# Mutations in an antibody Fv against a Lactobacillales DUF1858 domain-containing protein

Target sequence: MLDNRINIDQPVYKMIQDHPEILDVLVELGFEPLANPTLLQSVGRVTSLRQGAKIINKPLASIIENLEWNGYQIITNQDLTE

Starting Fv: VH: QVQLQQSRAELARPGASVKMSCKASGYTFTSYLIQWVKQRPGQALEWIGYIFPHNGNTKNNQKFKDKATLTADKSSSTAYMQLSSLTSDDSAVYYCARNGPSGIYWGQGTTLTVSS VL: DIVLTQSPAILSVTPGDSVSLSCRASQSYRTGVHWYQQRSHESPRLLITYTSTRASGIPSRFSGNGSGTDFTLNINSVETEDFGMYFCQQFKKLPWTFGGGTKLEIK

Predicted complex (target, then binder):
Amino acid sequence: MLDNRINIDQPVYKMIQDHPEILDVLVELGFEPLANPTLLQSVGRVTSLRQGAKIINKPLASIIENLEWNGYQIITNQDLTE
Amino acid sequence: QVQLQQSRAELARPGASVKMSCKASGYTFTSYLIQWVKQRPGQALEWIGYIFPHNGNTKNNQKFKDKATLTADKSSSTAYMQLSSLTSDDSAVYYCARNGPSGIYWGQGTTLTVSS
Amino acid sequence: DIVLTQSPAILSVTPGDSVSLSCRASQSYRTGVHWYQQRSHESPRLLITYTSTRASGIPSRFSGNGSGTDFTLNINSVETEDFGMYFCQQFKKLPWTFGGGTKLEIK
Repeated sequence: MLDNRINIDQPVYKMIQDHPEILDVLVELGFEPLANPTLLQSVGRVTSLRQGAKIINKPLASIIENLEWNGYQIITNQDLTE
Repeated sequence: QVQLQQSRAELARPGASVKMSCKASGYTFTSYLIQWVKQRPGQALEWIGYIFPHNGNTKNNQKFKDKATLTADKSSSTAYMQLSSLTSDDSAVYYCARNGPSGIYWGQGTTLTVSS
Repeated sequence: DIVLTQSPAILSVTPGDSVSLSCRASQSYRTGVHWYQQRSHESPRLLITYTSTRASGIPSRFSGNGSGTDFTLNINSVETEDFGMYFCQQFKKLPWTFGGGTKLEIK
């Protein structure tokens, strides 16, 4: 609620640091490699959910819909520019 | 397997309050929201709200803002809904449900009857 | 609030008929709908997620389509266990809302 905003353009490592509970949802959604701490701390530091959606061959719109179904508000880097 | 076990049927008088429970098992309680839904006999489902157990944050349907209070206890993996100032219109089956990418898991429902 | 209007309210059919149930949203949004079945005295059962994806264990005779404001649940060759209530749900804008339902009953 207060900080349920998820920026799909930030590195997933940072996202999960800010929202530790989201990890299970992302793994269930198809991001199984995030369950590996080594990959999260390496690849996850340079890869966003937007980029990750392409890697796992899943439409970004599907990722967004699932996150909204799990209570998150989705934002982008463009939303952060004033 | 994901299970949501709801508390027993309630019988209450107008003006009273009741607190229902929804005990979760088979998954990490703090990772997924729990929503609450009302259904009067023979009628459609009404969304009451949801709670994010991780931090206790809620979103409520404005229609239920002063009626329903949602809470969660992480140590017991249990979500609660308190209904206040009961009237006969509150007589319904109340469901909890846990959302997730693989689907939604429903509790069995708790029947509330409000009668004078 | 996004209002979901389901039609018809009651649909009377003979087993073996193919039917389509309509769910219309009061405003366009990019996210689709979920479809639920509810048999008498049971919890809702998820049939279709995100407009067109069948939930696990749901027979192939159930399908969904639609976009924008118009969504459809299709049941190809209705079976006797299919009679009951069907609801759509939107989950893009708070408050989340359900349609009023379509009762599928035997003719």

The site comprised helical target residues in the stretches P20–L29 and E65–N70, with loop residues L2, N4, G71 and Y72. Numbering is sequential along each chain; binder residues are marked VH or VL. All structures and binding effects were computed, and none is an experimental finding. Each design was built on and compared with the baseline, the best design up to that point.

## VH Y50A/P101M

VH Y50A/P101M was a large predicted regression from the baseline. VH P101 in CDR-H3 had packed against target V25, E28 and L29, while VH Y50 only grazed target G71. The variant could not be placed reliably. A flexible methionine may have suited this patch less than compact proline, although neither mutation was isolated.

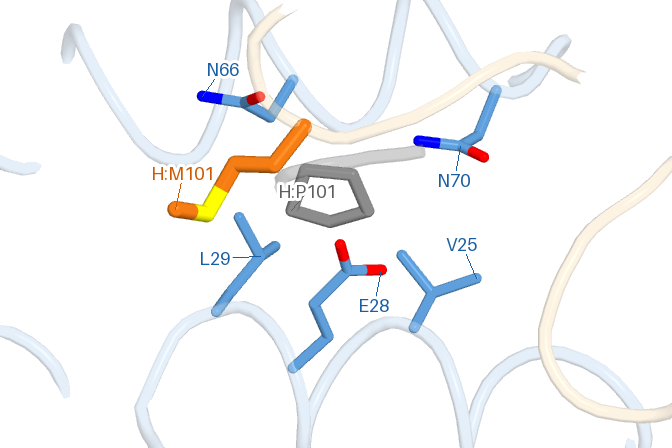
VH P101M near target V25, E28 and L29, with the old side chain gray, the new one orange and target residues blue. The close-ups each come from a single predicted structure, whose polar contacts are dashed; some don't hold up in repeat predictions, and the text doesn't count them.

## VH L33Y/Y50R

Carrying VH L33Y/Y50R, the binder was predicted to bind far worse. VH L33 in CDR-H1 had rested on target N70, with VH Y50 near target G71. No dependable complex emerged, so crowding by the larger ring at VH 33 remained a conjecture.

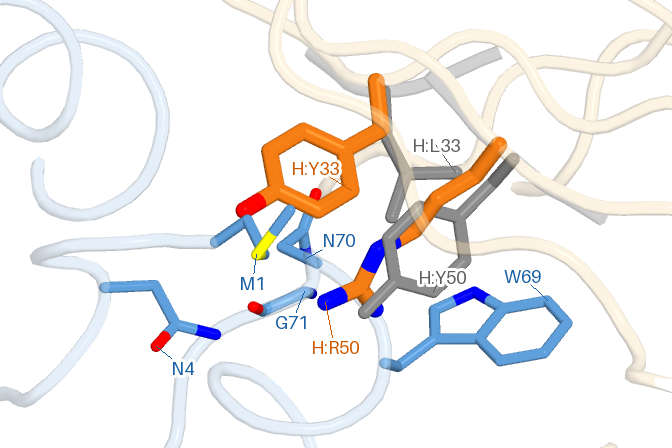
VH L33Y/Y50R laid onto the earlier pose, near target W69, N70 and G71.

## VL W96F

The VL W96F variant, modelled with the target, appeared a much weaker binder. VL W96 in CDR-L3 had been one of several side chains surrounding target W69, and its replacement left the binding mode uncertain. Aromatic character alone was apparently insufficient without the larger indole surface.

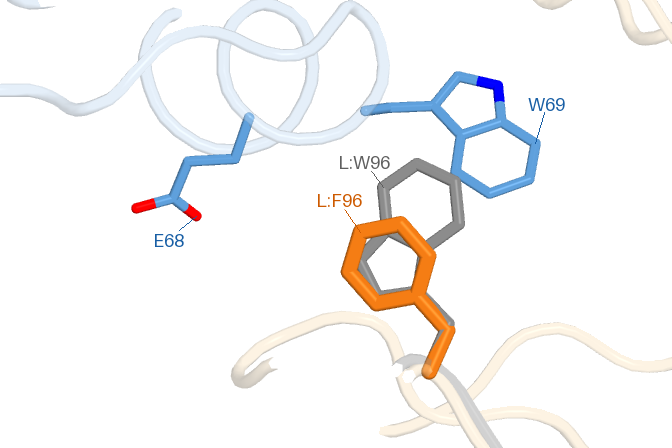
VL W96F laid onto the earlier pose, beside target E68 and W69.

## VH Y32D/N57Y

VH Y32D/N57Y produced a steep decline in computed binding. VH Y32 had packed against target D24 and V25 and hydrogen-bonded to E28 and the D24 backbone; VH N57 had lain against target M1. No reliable pose was found. Aspartate plausibly met repulsion between the two target acids, though the effect of VH N57Y was not separated.

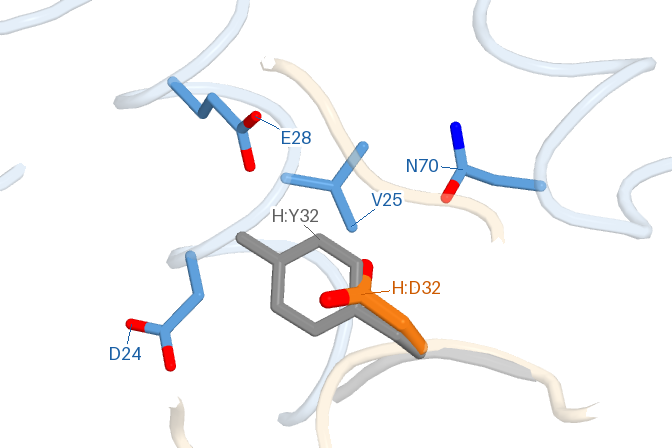
VH Y32D laid onto the earlier pose, near target D24, V25 and E28.

## VL H34F/K92N

With VL H34F/K92N, the binder was expected to bind far more weakly. VL H34 had contacted target W69, and VL K92 had formed a salt bridge with target E68. The variant's placement was uncertain; either the lost charge or a bulkier ring beside target W69 could have contributed.

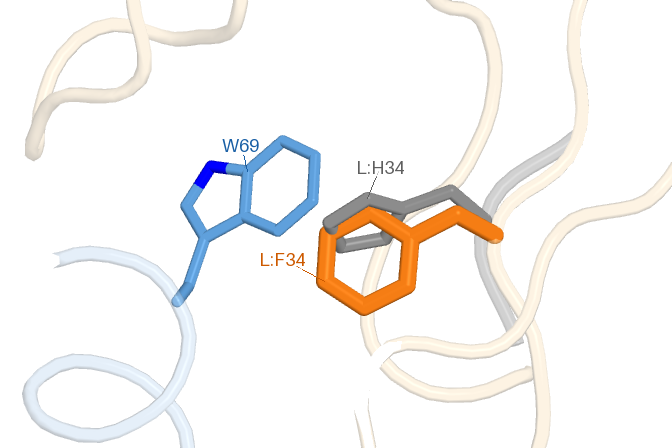
VL H34F laid onto the earlier pose, beside target W69.

## VH S102D/G103S

The modelled VH S102D/G103S variant seemed a far weaker binder. VH S102 had hydrogen-bonded to target E28 through both backbone and side chain, and VH G103 had brushed target W69. No credible complex resulted. Aspartate may have repelled target E28, and replacing glycine may have strained CDR-H3.

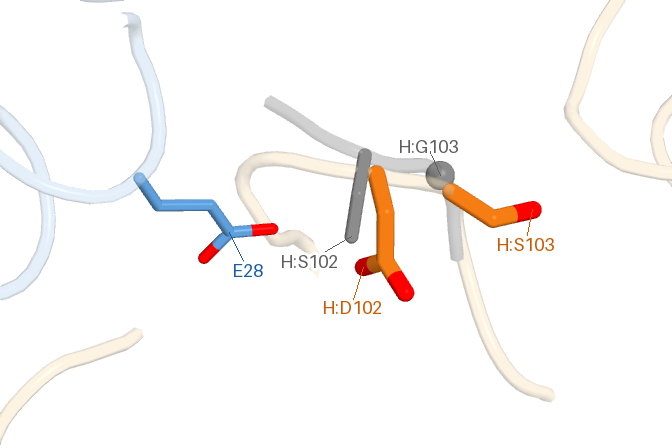
VH S102D/G103S laid onto the earlier pose, beside target E28.

## VH N57D

VH N57D was a predicted improvement and became the baseline. The CDR-H2 asparagine had packed against target M1, whereas aspartate made only a glancing contact with target L2. These contacts did not explain the gain.

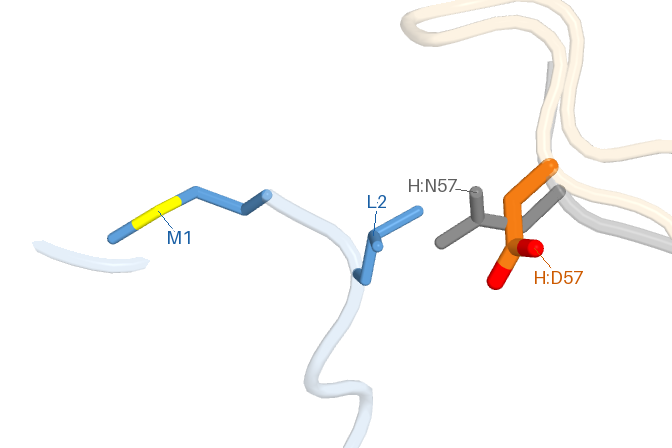
VH N57D near target M1 and L2.

## VH I104M / VL Q89G

Carrying VH I104M / VL Q89G, the binder was predicted to bind worse than the new baseline. Both original side chains had packed against target W69. Methionine kept that contact and VH N99 gained a hydrogen bond to the same tryptophan, but VL G89 made no lasting contact. Removing part of the pocket wall was a plausible, untested cause.

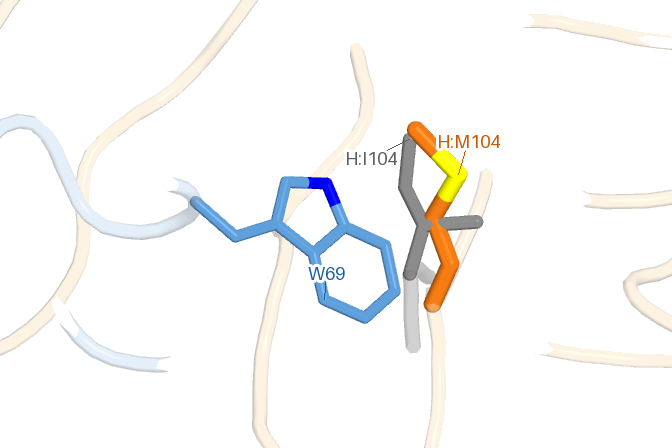
VH I104M beside target W69.

## VH G100F / VL W96L

Modelled in complex, VH G100F / VL W96L appeared a much weaker binder. VH G100 had skimmed target E28, W69 and N70; phenylalanine only skimmed N70 and G71, and VL L96 scarcely reached target W69. The pose shifted, and VH Y32, P101 and I104 lost packing against target D24, V25 and W69, respectively. Added bulk in CDR-H3 may have compounded the loss of the indole.

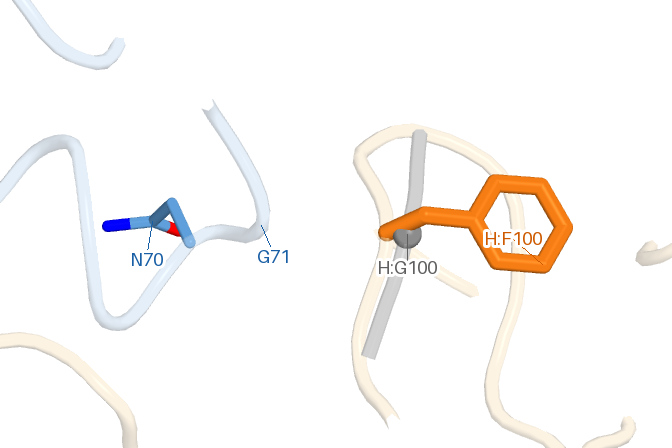
VH G100F near target N70 and G71, with the old binder laid onto the new pose.

## VH L33T/S102N

VH L33T/S102N was a computed regression from the baseline. Threonine retained packing against target N70 and added hydrogen bonds to it, but VH N102 lost serine's hydrogen bonds to target E28. That loss seemingly outweighed the new bonds.

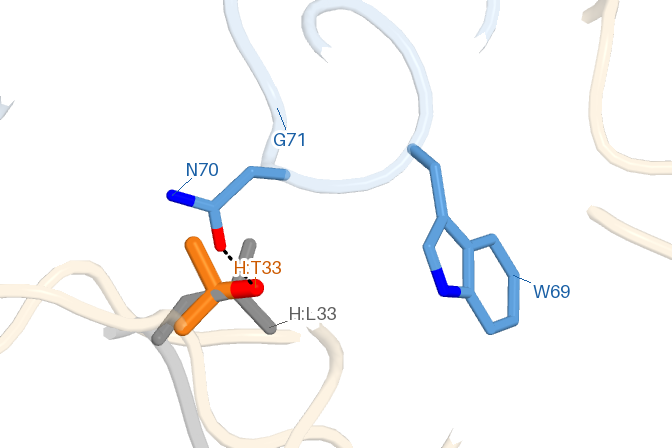
VH L33T near target W69, N70 and G71.

## VH Y50G / VL F91N

With VH Y50G / VL F91N, predicted binding was far worse. The Fv adopted a different pose, in which VH 50 grazed target W69 instead of G71. VL 91 exchanged packing against target W69 for a marginal contact with N70, suggesting that a small polar side chain was a poor substitute for the ring, although the two mutations were not separated.

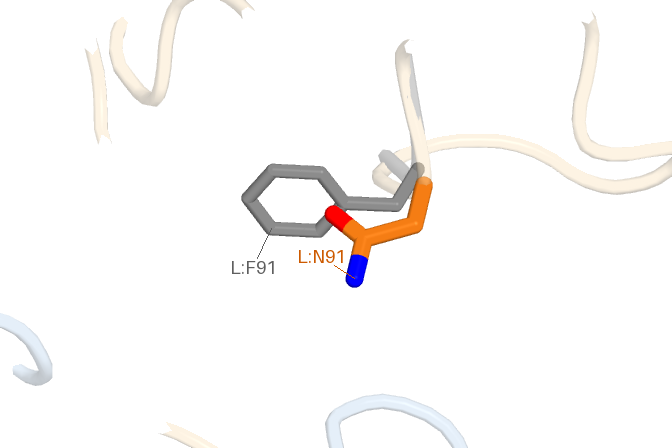
VL F91N, with the old binder laid onto the new pose and no target residue near enough to draw.

## VH Y50K

The modelled VH Y50K variant seemed no different as a binder and was not retained. Tyrosine's slight contact with target G71 disappeared, while VH L33 gained packing there. VL R30 replaced VL K92 in a salt bridge to target E68, and VL K92 packed against target E65. This tolerance hinted that the partner mutations mattered in the earlier VH 50 designs.

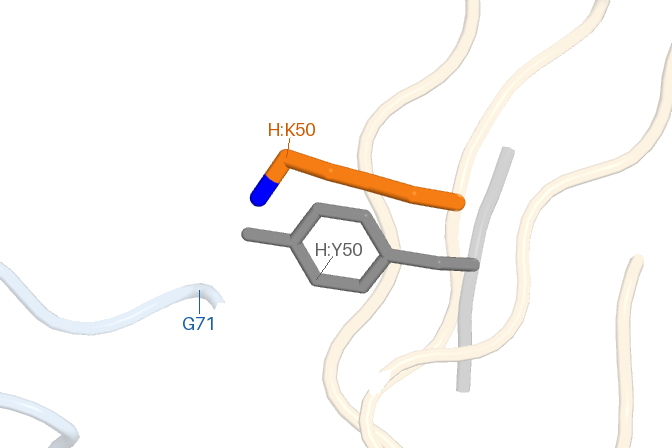
VH Y50K near target G71.

## VH L33I/H54Y

VH L33I/H54Y was a large predicted improvement and joined VH N57D in the baseline. VH I33 extended its packing from target N70 to G71 and made a backbone hydrogen bond to N70. VH Y54 covered target P20 as well as E21, which histidine had already touched, and VH Y50 now packed against target G71. The β-branched side chain and larger ring may both have improved the fit; neither could be credited alone.

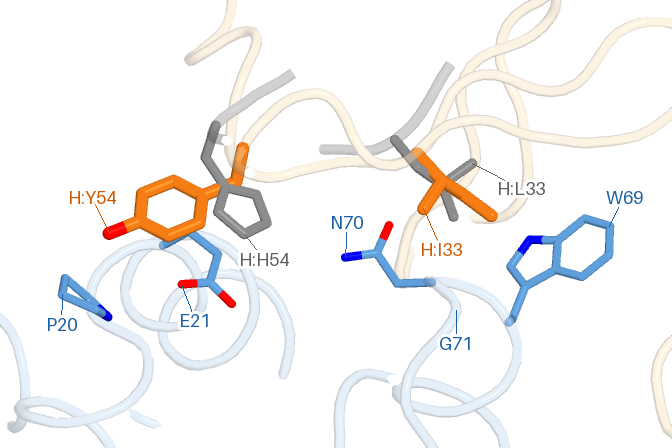
VH L33I/H54Y near target P20, E21, N70 and G71.

## VH S31Y/I104L

Carrying VH S31Y/I104L, the binder was predicted to bind far worse than this baseline. VH S31 had hydrogen-bonded to the target E21 backbone and, through its own backbone, to target N70; VH I104 had packed against target W69. The variant had no trustworthy pose. Tyrosine may have been too large, or leucine poorly shaped for the pocket.

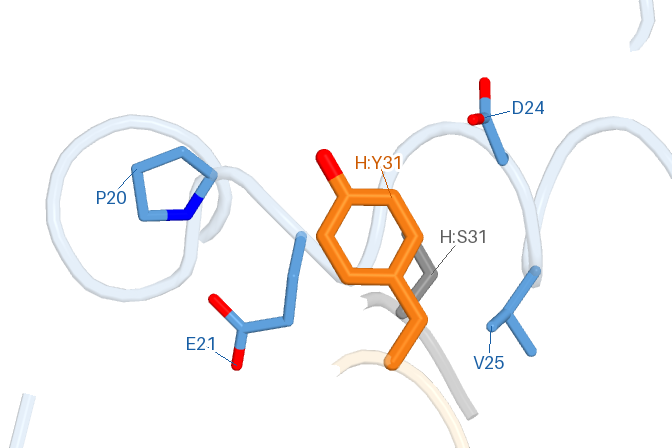
VH S31Y near target P20, E21, D24 and V25.

## VH F52I / VL T53S

In the model, VH F52I / VL T53S appeared a much weaker binder. VH F52 had packed against target N4 and Y72, whereas isoleucine hardly reached N4. VH S31 traded its bond to the target E21 backbone for contacts with D24, and VH G100 gained a backbone hydrogen bond to target W69. VL 53 made no stable contact before or after, leaving the lost ring as the likelier cause.

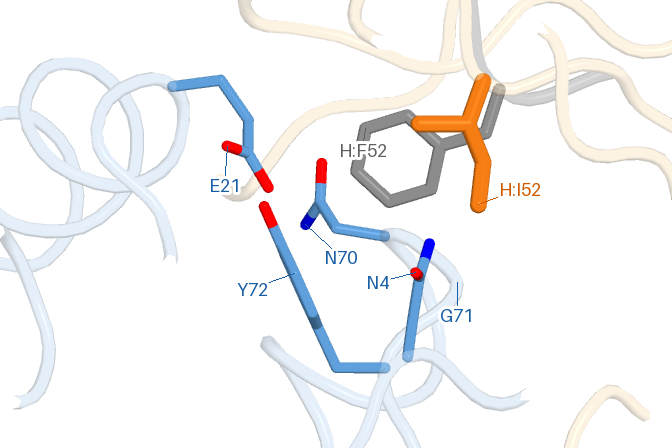
VH F52I near target N4, G71 and Y72.

## VH P101D

VH P101D was a large computed regression. Aspartate still packed against target E28 and L29 and added a backbone hydrogen bond to E28, but lost V25. VH S31 and I33 lost their backbone bonds to target N70, VH S31 switched from target E21 to D24, and VH G100 gained a backbone bond to target W69. A carboxylate probably suited this hydrophobic, acid-flanked patch poorly, and proline's rigidity may also have mattered.

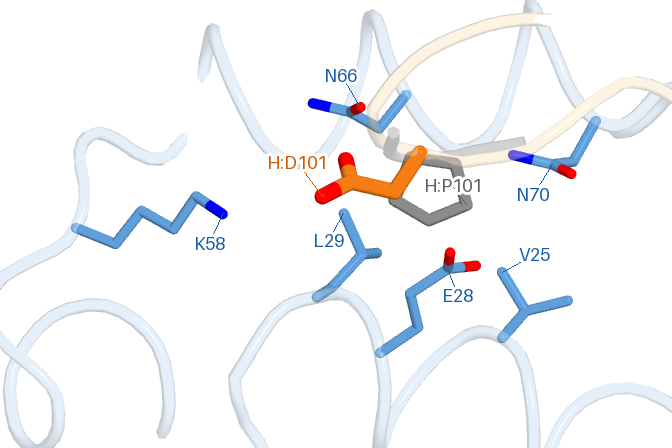
VH P101D near target V25, E28 and L29.

## VH S102K

With VH S102K, the binder was expected to bind far worse. Serine's hydrogen bonds to target E28 disappeared, and lysine merely brushed target E21. Opposite charge apparently could not replace a short, well-placed hydroxyl, consistent with the aspartate and asparagine designs.

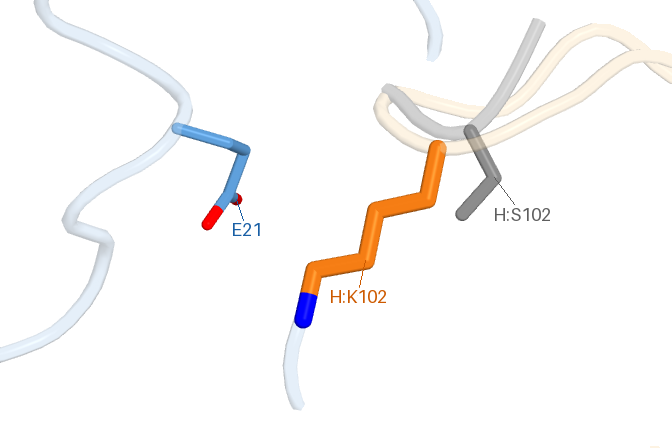
VH S102K near target E21, with the old binder laid onto the new pose.

## Combined design: VH L33I/H54Y/N57D

The best design carried VH L33I/H54Y/N57D. It was predicted to bind far better than the starting Fv, with a confidently modelled interface.

Final Fv: VH: QVQLQQSRAELARPGASVKMSCKASGYTFTSYIIQWVKQRPGQALEWIGYIFPYNGDTKNNQKFKDKATLTADKSSSTAYMQLSSLTSDDSAVYYCARNGPSGIYWGQGTTLTVSS VL: DIVLTQSPAILSVTPGDSVSLSCRASQSYRTGVHWYQQRSHESPRLLITYTSTRASGIPSRFSGNGSGTDFTLNINSVETEDFGMYFCQQFKKLPWTFGGGTKLEIK

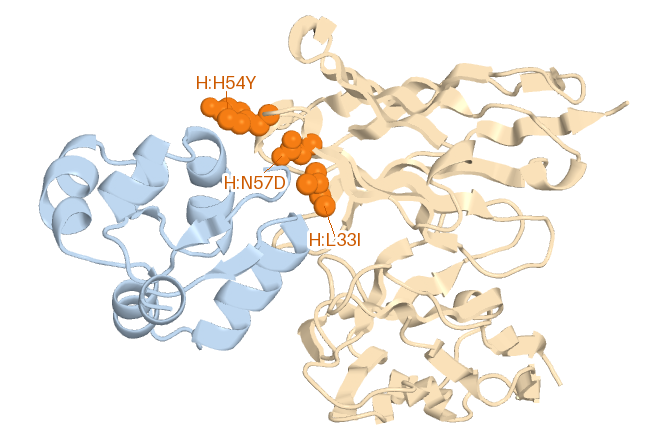
The final complex, with the target pale blue, the binder pale orange and the VH L33I/H54Y/N57D side chains as orange spheres.

## What the predictions favored

The predictions favored enclosing target W69 with VL H34, Y50, Q89, F91 and W96 and VH N99 and I104, with the clearest evidence for tryptophan at VL 96. Nearby, basic VL R30 and K92 paired with target E68 and E65.

Along target E21–L29, they favored small hydrogen-bonding serines at VH 31 and 102, tyrosine at VH 32 and proline at VH 101. Elsewhere, they favored phenylalanine at VH 52 against target N4 and Y72, and the combination of isoleucine at VH 33 against target N70 and G71 with tyrosine at VH 54 over target P20 and E21. Aspartate helped at peripheral VH 57, for unclear reasons.

The models disfavored designs that placed acids near target D24 and E28, shrank the side chains around target W69, or enlarged the small residues of CDR-H3.